Interviewer: The site on this STAS domain-containing protein from Enorma mixes greasy helical side chains with charged ones. How can a nanobody cover the former while satisfying the latter?

Target: MEEAGLDVRVVDGAPTARIALSGRLDTVSAPAFQEQALSLVADATTFVLDCSELSYLSSAGLRTLLLIHKRLMAKGARLALDGVVSSVRDVLDLTGFSGIFDVLG

Starting nanobody, numbered sequentially: QVQLQESGGGLVQPGGSLRLSCAASGSSISGKVMGWYRQAPGKQRELVAAINSGGLTKYADSVKGRFTISRDNAKNTVYLQMNSLKPEDTAVYYCTALDVAIIEEYWGQGTQVTVSS

Here is the predicted structure of the unmutated complex.
């Protein structure tokens, strides 16, 4: 349902997974994104979220990113965020998670 | 676990000032990221200002230089000083608290700010 306000596109699958996000990662969109992302983590050795069109990140979205990161850490990998715009970067800075995720660029 | 109550909204002329207050109860705001969001009719909710426990502040570009967020942990209260108000600042303003340890967000009921001549 497009009313979630987030478009999720798998650019590359495992082992070098890359997922492009467009829109808002919030309470409405986070559950579906989480399910899709976690299905790729099992086979991923590198996991990159392209955030260049991600305009909004809520606490629900942040919780999802942390869950994905924890799953990757359990297998010796890290969550990388590429192209993070200022509004989302501010959330990461305020919460201290900019020091936890691999924030590229 | 945290209840947030905004006050200080109202009707003001362009160029005027308002000071919003957000009183928290149920638990301390110490250690939390406190913020103000706003939502105008027909628009999506947007972050206006936020301040973390270390004093780092962030502002929306549209309010930089005009709005100042501050916190008083002893009074368990967060403030938003809004100067040089414009009609486009008209919105419901919500106080928020983010408990980073459990990544749980709490919202107030909102207070209306209307900037109109």
């Amino acid at each position: 349902m497009e009313e979630a306000g987030l478009d999720v596109r798998v650019v590359d699958g495992a082992p070098t997974a890359r997922i492009a996000l467009s829109g808002r990662l919030d309470t409405v969109s986070a559950p579906a994104f989480q399910e899709q992302a976690l299905s790729l983590v099992a086979d991923a050795t590198t996991f990159v979220l392209d955030c260049s069109e991600l305009s909004y990140l809520s606490s629900a979205g942040l919780r999802t990113l942390l869950l994905i990161h924890k799953r990757l850490m359990a297998k010796g990998a890290r969550l990388a965020l590429d192209g993070v715009v200022s509004s989302v970067r501010d959330v990461l800075d305020l919460t201290g998670f900019s020091g936890i995720f691999d924030v590229l660029g | 676990q945290v209840q947030l109550q905004e006050s200080g909204g109202g009707l003001v002329q362009p160029g005027g000032s308002l000071r919003l207050s957000c009183a928290a109860s149920g638990s301390s705001i110490s250690g939390k990221v406190m913020g103000w969001y706003r939502q105008a009719p027909g628009k999506q909710r947007e972050l206006v200002a936020a301040i973390n426990s270390g004093g780092l502040t962030k502002y929306a570009d549209s309010v930089k230089g005009r709005f100042t967020i501050s916190r008083d942990n002893a009074k368990n209260t967060v403030y938003l000083q809004m100067n040089s108000l414009k009609p486009e600042d008209t919105a419901v303003y919500y106080c928020t608290a983010l408990d980073v340890a459990i990544i749980e967000e709490y919202w107030g009921q909102g207070t209306q700010v209307t900037v109109s001549s």

Designer: It starts with CDR1 and CDR2 around the target's Leu94, and CDR3 against the target's Ser59, Arg63, Thr95 and Phe97. All structures and binding effects here are a model's plausible estimates, not measurements.

Interviewer: What does p.Val33Trp + p.Ala50Val do to the nanobody?

Designer: Predicted affinity is much lower, and no reliable binding mode emerges. Both original residues touch the target's Leu94, so enlarging them together may crowd it.

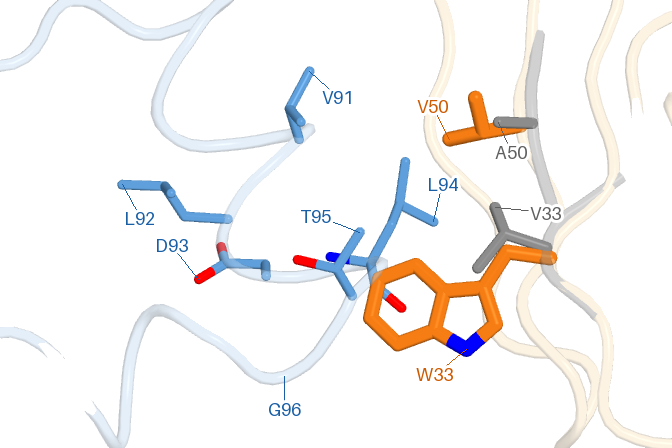
Mutations p.Val33Trp + p.Ala50Val overlaid on the earlier pose near Leu94 and Thr95, with old side chains gray, new ones orange and target residues blue. Dashes in these pictures mark polar contacts in a single prediction; only those that persist from model to model count as bonds in the text.

Interviewer: And p.Lys58Tyr + p.Ile103Ser?

Designer: Predicted affinity falls sharply, leaving the complex uncertain. Tyrosine cannot replace Lys58's salt bridges to the target's Asp90 and Asp93, and serine lacks Ile103's nonpolar bulk against the target's Phe97. Either could matter.

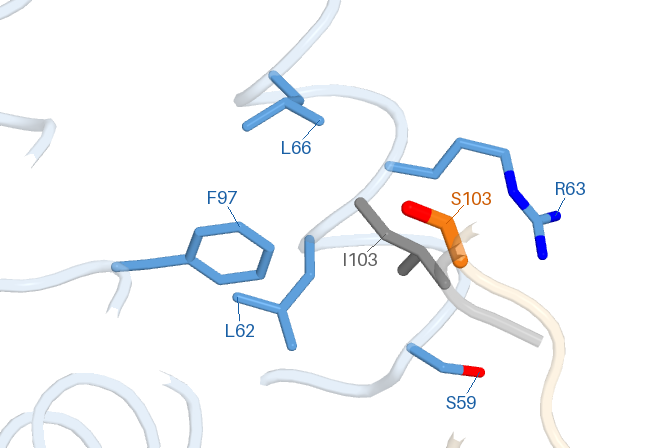
Mutation p.Ile103Ser near the target's Arg63 and Phe97.

Interviewer: What about p.Tyr59Gln + p.Leu98Phe?

Designer: Predicted affinity is higher, making this the baseline. In CDR3, Leu98 only grazes the target's Ser59 and Thr95, whereas phenylalanine rests against both and reaches Leu62. In CDR2, Tyr59 has no consistent contact, and glutamine just brushes the target's Asp90. Fuller nonpolar coverage may help, though other contacts shift too and neither mutation is isolated.

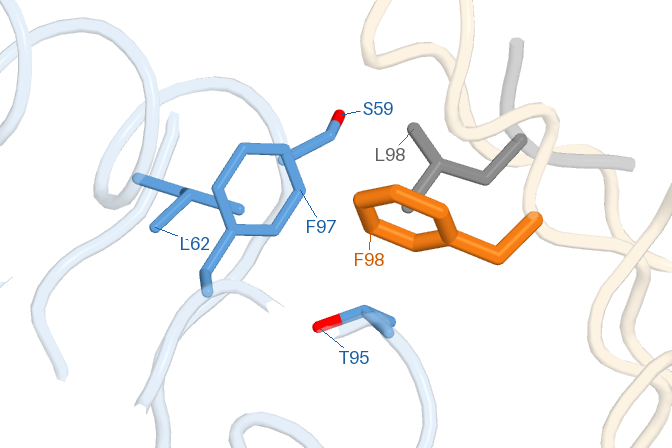
Mutation p.Leu98Phe beside the target's Ser59, Leu62 and Thr95.

Interviewer: How does p.Ala50Gly fare?

Designer: It gives higher predicted affinity and is carried forward. Alanine and glycine both only skim the target's Leu94, so direct contact doesn't explain it. Removing the methyl may let CDR2 settle differently: Lys58 gains contact with the target's Asp93, although some nonpolar contacts disappear.

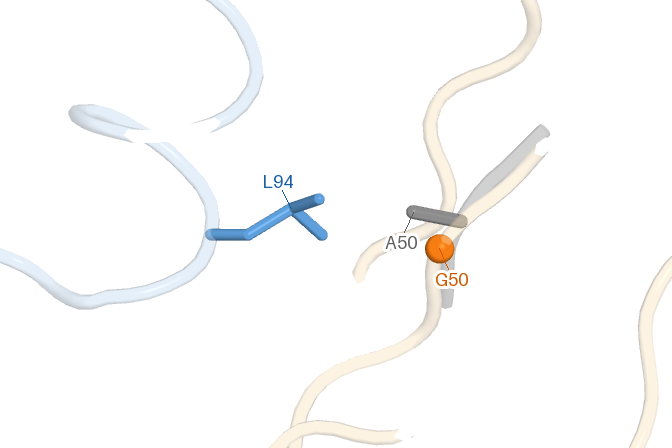
Mutation p.Ala50Gly near the target's Leu94.

Interviewer: And p.Phe98Val + p.Ile103Leu?

Designer: Predicted affinity is higher, and both join the baseline. Valine gives up nearly all of phenylalanine's contacts. Leu103 trades the target's Ser59 for Leu62, keeping Phe97 and the backbone hydrogen bond to Arg63. The binder's Val33 and Val100 gain contact with the target's Thr95, and its Glu105 gains a hydrogen bond to Ser59. Leucine may take over covering Leu62, making the ring dispensable.

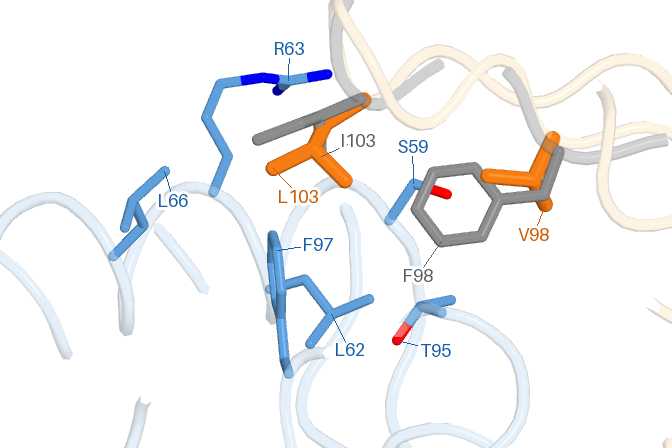
Mutations p.Phe98Val + p.Ile103Leu near the target's Leu62, Arg63 and Phe97.

Interviewer: What happens with p.Glu105Asp?

Designer: Predicted affinity is essentially unchanged, so Glu105 stays. The shorter acid makes the same hydrogen bonds to the target's Ser59, backbone included, suggesting that either length serves.

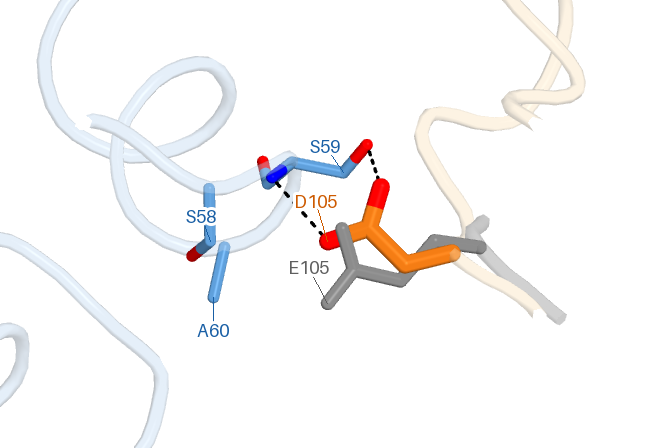
Mutation p.Glu105Asp beside the target's Ser58 and Ser59.

Interviewer: And p.Val33Ile + p.Asn52Gly?

Designer: This variant has far lower predicted affinity. Isoleucine keeps valine's contacts with the target's Leu94 and Thr95, but glycine loses Asn52's hydrogen bond to the Leu94 backbone, possibly leaving that polar group unpaired. The binder's Val100 also leaves Thr95.

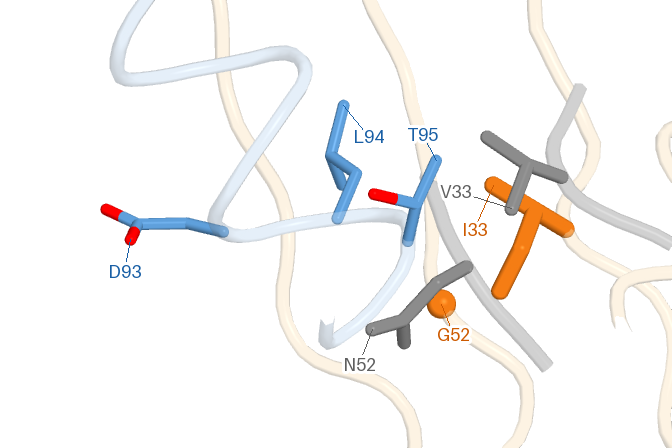
Mutations p.Val33Ile + p.Asn52Gly near the target's Leu94 and Thr95.

Interviewer: What about p.Leu56Tyr + p.Glu105Trp?

Designer: Predicted affinity is much lower, and the nanobody docks differently. Leu56 lies against the target's Asp93, while tyrosine finds no lasting partner. Tryptophan touches the target's Ser59, Leu62 and Phe97 but loses glutamate's hydrogen bonds, so its added nonpolar contact apparently fails to compensate.

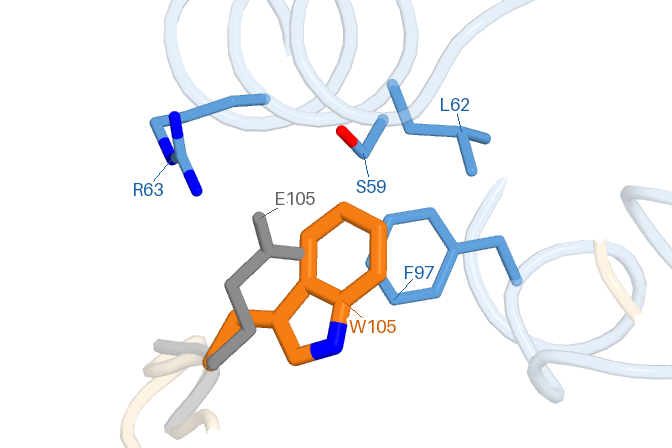
Mutation p.Glu105Trp near the target's Ser59, Leu62 and Phe97, with the old binder overlaid on the new pose.

Interviewer: And p.Gly50Ser + p.Leu103Met?

Designer: Predicted affinity drops steeply, with no dependable placement. Serine adds bulk near the target's Leu94, where even alanine is less favored. Methionine is nonpolar but unbranched and flexible, and may fit the target's Leu62 and Phe97 less snugly.

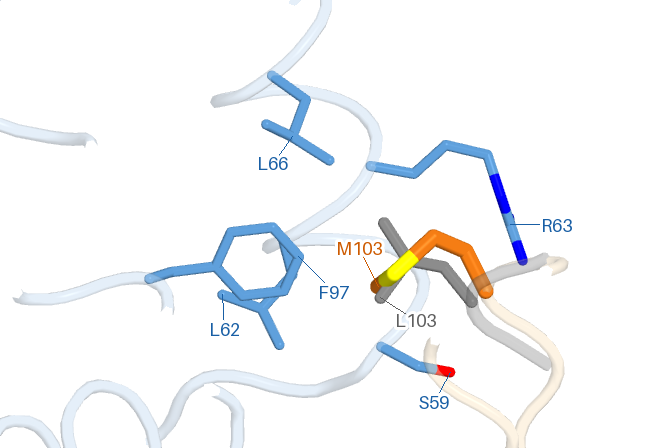
Mutation p.Leu103Met near the target's Leu62 and Phe97.

Interviewer: How about p.Asn52His + p.Leu103Gln?

Designer: The result is much lower predicted affinity and an unresolved complex. Histidine's ring may not reproduce asparagine's hydrogen bond to the target's Leu94, and glutamine brings a polar amide to a largely greasy patch.

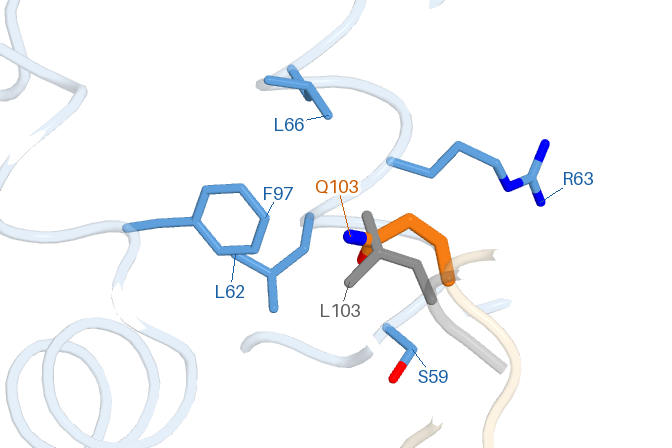
Mutation p.Leu103Gln near the target's Leu62, Arg63 and Phe97.

Interviewer: And p.Val33Arg + p.Glu104Gln?

Designer: Predicted affinity is far lower, and the orientation is uncertain. Arginine puts a long, charged chain where valine meets the target's Leu94 and Thr95. Neutral glutamine cannot keep Glu104's salt bridge to the target's Arg63.

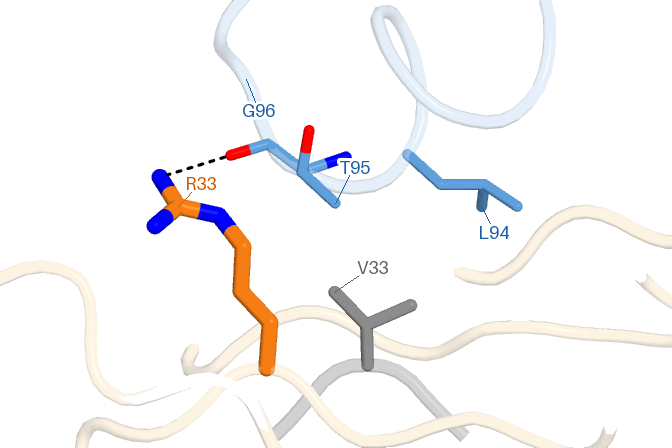
Mutation p.Val33Arg beside the target's Leu94 and Thr95.

Interviewer: What does p.Leu103Gln + p.Glu105Ala do?

Designer: It lowers predicted affinity greatly, leaving no trustworthy structure. CDR3 plausibly loses both leucine's nonpolar fit against the target's Leu62 and Phe97 and glutamate's hydrogen bonds to its Ser59.

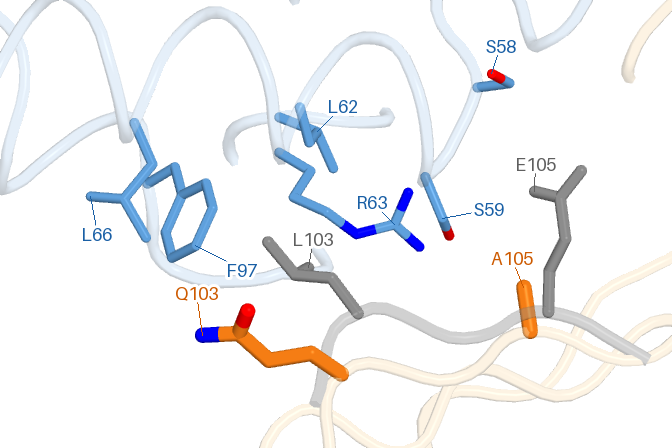
Mutations p.Leu103Gln + p.Glu105Ala overlaid on the earlier pose near the target's Ser59, Leu62 and Phe97.

Interviewer: And p.Val33Ile alone?

Designer: Predicted affinity is lower. Isoleucine still touches the target's Leu94 and Thr95, but the binder's Val100 loses Thr95 and its Glu105 loses the bond to the Ser59 backbone. The extra carbon may nudge CDR3 away. The steeper fall alongside p.Asn52Gly suggests that Asn52 contributes too.

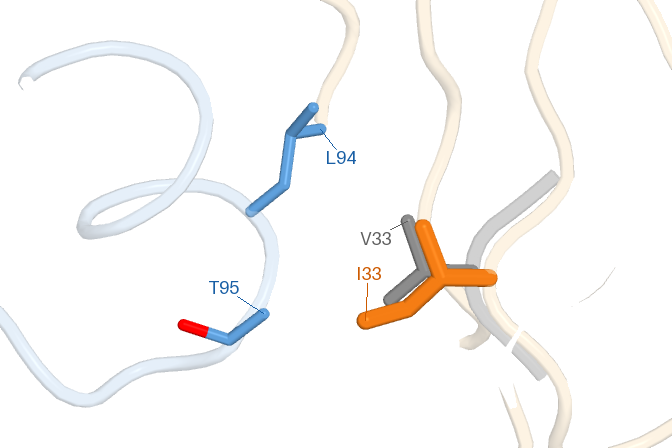
Mutation p.Val33Ile beside the target's Leu94 and Thr95.

Interviewer: What about p.Lys58Leu + p.Val100Ile?

Designer: Predicted affinity is much lower. Leucine still touches the target's Asp90 and Leu94 but forms no salt bridges, while isoleucine keeps valine's contact with the target's Thr95. Lost charge pairing is a likely cause, though the binder's Val33 and Leu56 also lose contacts.

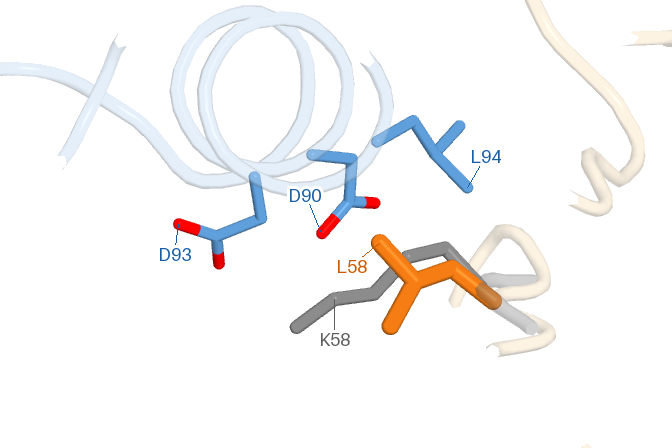
Mutation p.Lys58Leu near the target's Asp90, Asp93 and Leu94.

Interviewer: And p.Gly50Val + p.Leu103Gly?

Designer: Predicted affinity plunges, and the model cannot place the nanobody reliably. Valine may crowd the target's Leu94, while glycine removes the side chain covering its Leu62 and Phe97.

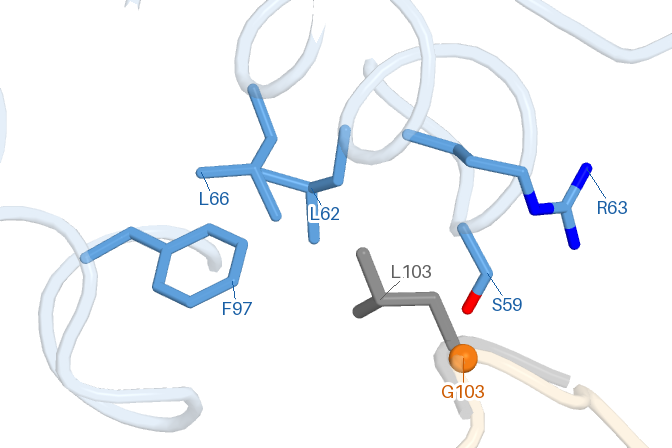
Mutation p.Leu103Gly overlaid on the earlier pose near the target's Leu62 and Phe97.

Interviewer: How does p.Asn52Tyr + p.Leu103Trp fare?

Designer: Far lower predicted affinity comes with no settled binding mode. These rings may be too large, for asparagine's place at the target's Leu94 or for leucine's by its Leu62 and Phe97.

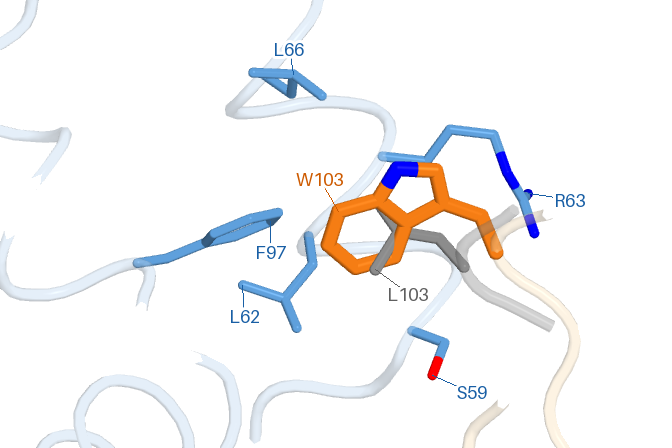
Mutation p.Leu103Trp near the target's Leu62, Arg63 and Phe97.

Interviewer: And p.Ile102Glu + p.Glu105Thr?

Designer: Predicted affinity is much lower. Like isoleucine, Glu102 only grazes the target's Arg63, gaining no salt bridge. Threonine keeps a hydrogen bond to the target's Ser59 but loses the one to its backbone, perhaps because a hydroxyl cannot match a carboxylate's reach.

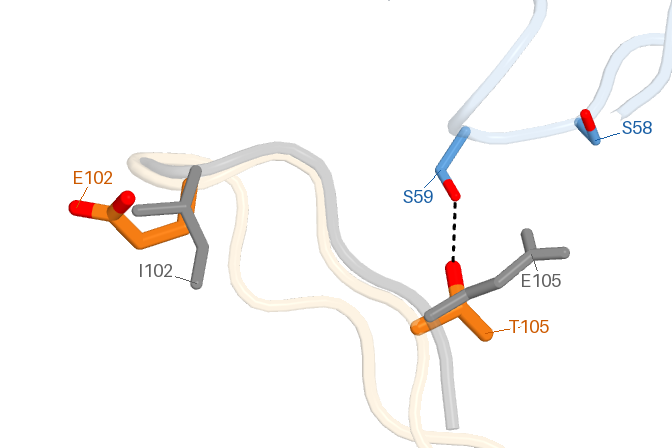
Mutations p.Ile102Glu + p.Glu105Thr, with the target's Ser58 and Ser59.

Interviewer: Which design comes out best overall?

Designer: The one carrying p.Ala50Gly + p.Tyr59Gln + p.Leu98Val + p.Ile103Leu. Its predicted affinity is much higher than the start's, and its interface is modelled confidently.

Final nanobody: QVQLQESGGGLVQPGGSLRLSCAASGSSISGKVMGWYRQAPGKQRELVAGINSGGLTKQADSVKGRFTISRDNAKNTVYLQMNSLKPEDTAVYYCTAVDVAILEEYWGQGTQVTVSS

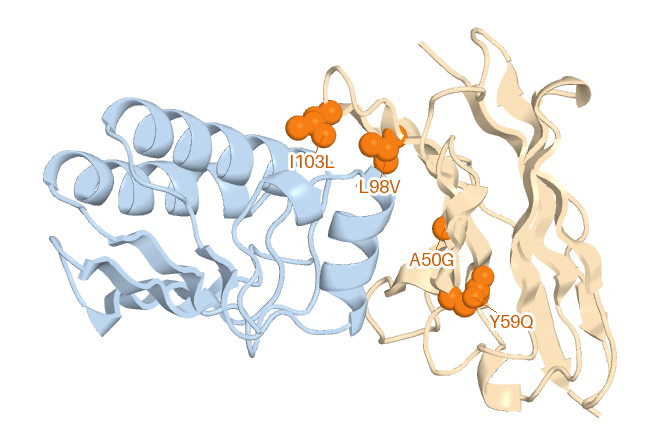
The final complex, target pale blue and binder pale orange, with side chains that differ from the start as orange spheres.

Interviewer: So what does this target want from a binder?

Designer: The predictions favor compact nonpolar side chains bordered by matched polar partners. Around the target's Leu94 and Thr95, that means Val33, Val100, a side-chain-free Gly50, and Asn52 bonding to the backbone. Leu103 suits the target's Leu62 and Phe97. For charges, they favor Lys58 opposite the target's Asp90 and Asp93, and Glu104 opposite its Arg63. Either glutamate or aspartate at binder position 105 serves the target's Ser59.

They disfavor extra bulk at binder positions 33 and 50, removing those charges or hydrogen bonds, and polar, tiny, flexible or oversized replacements for Leu103. The evidence is clearest at 33 and 50, since most other mutations appear only in pairs.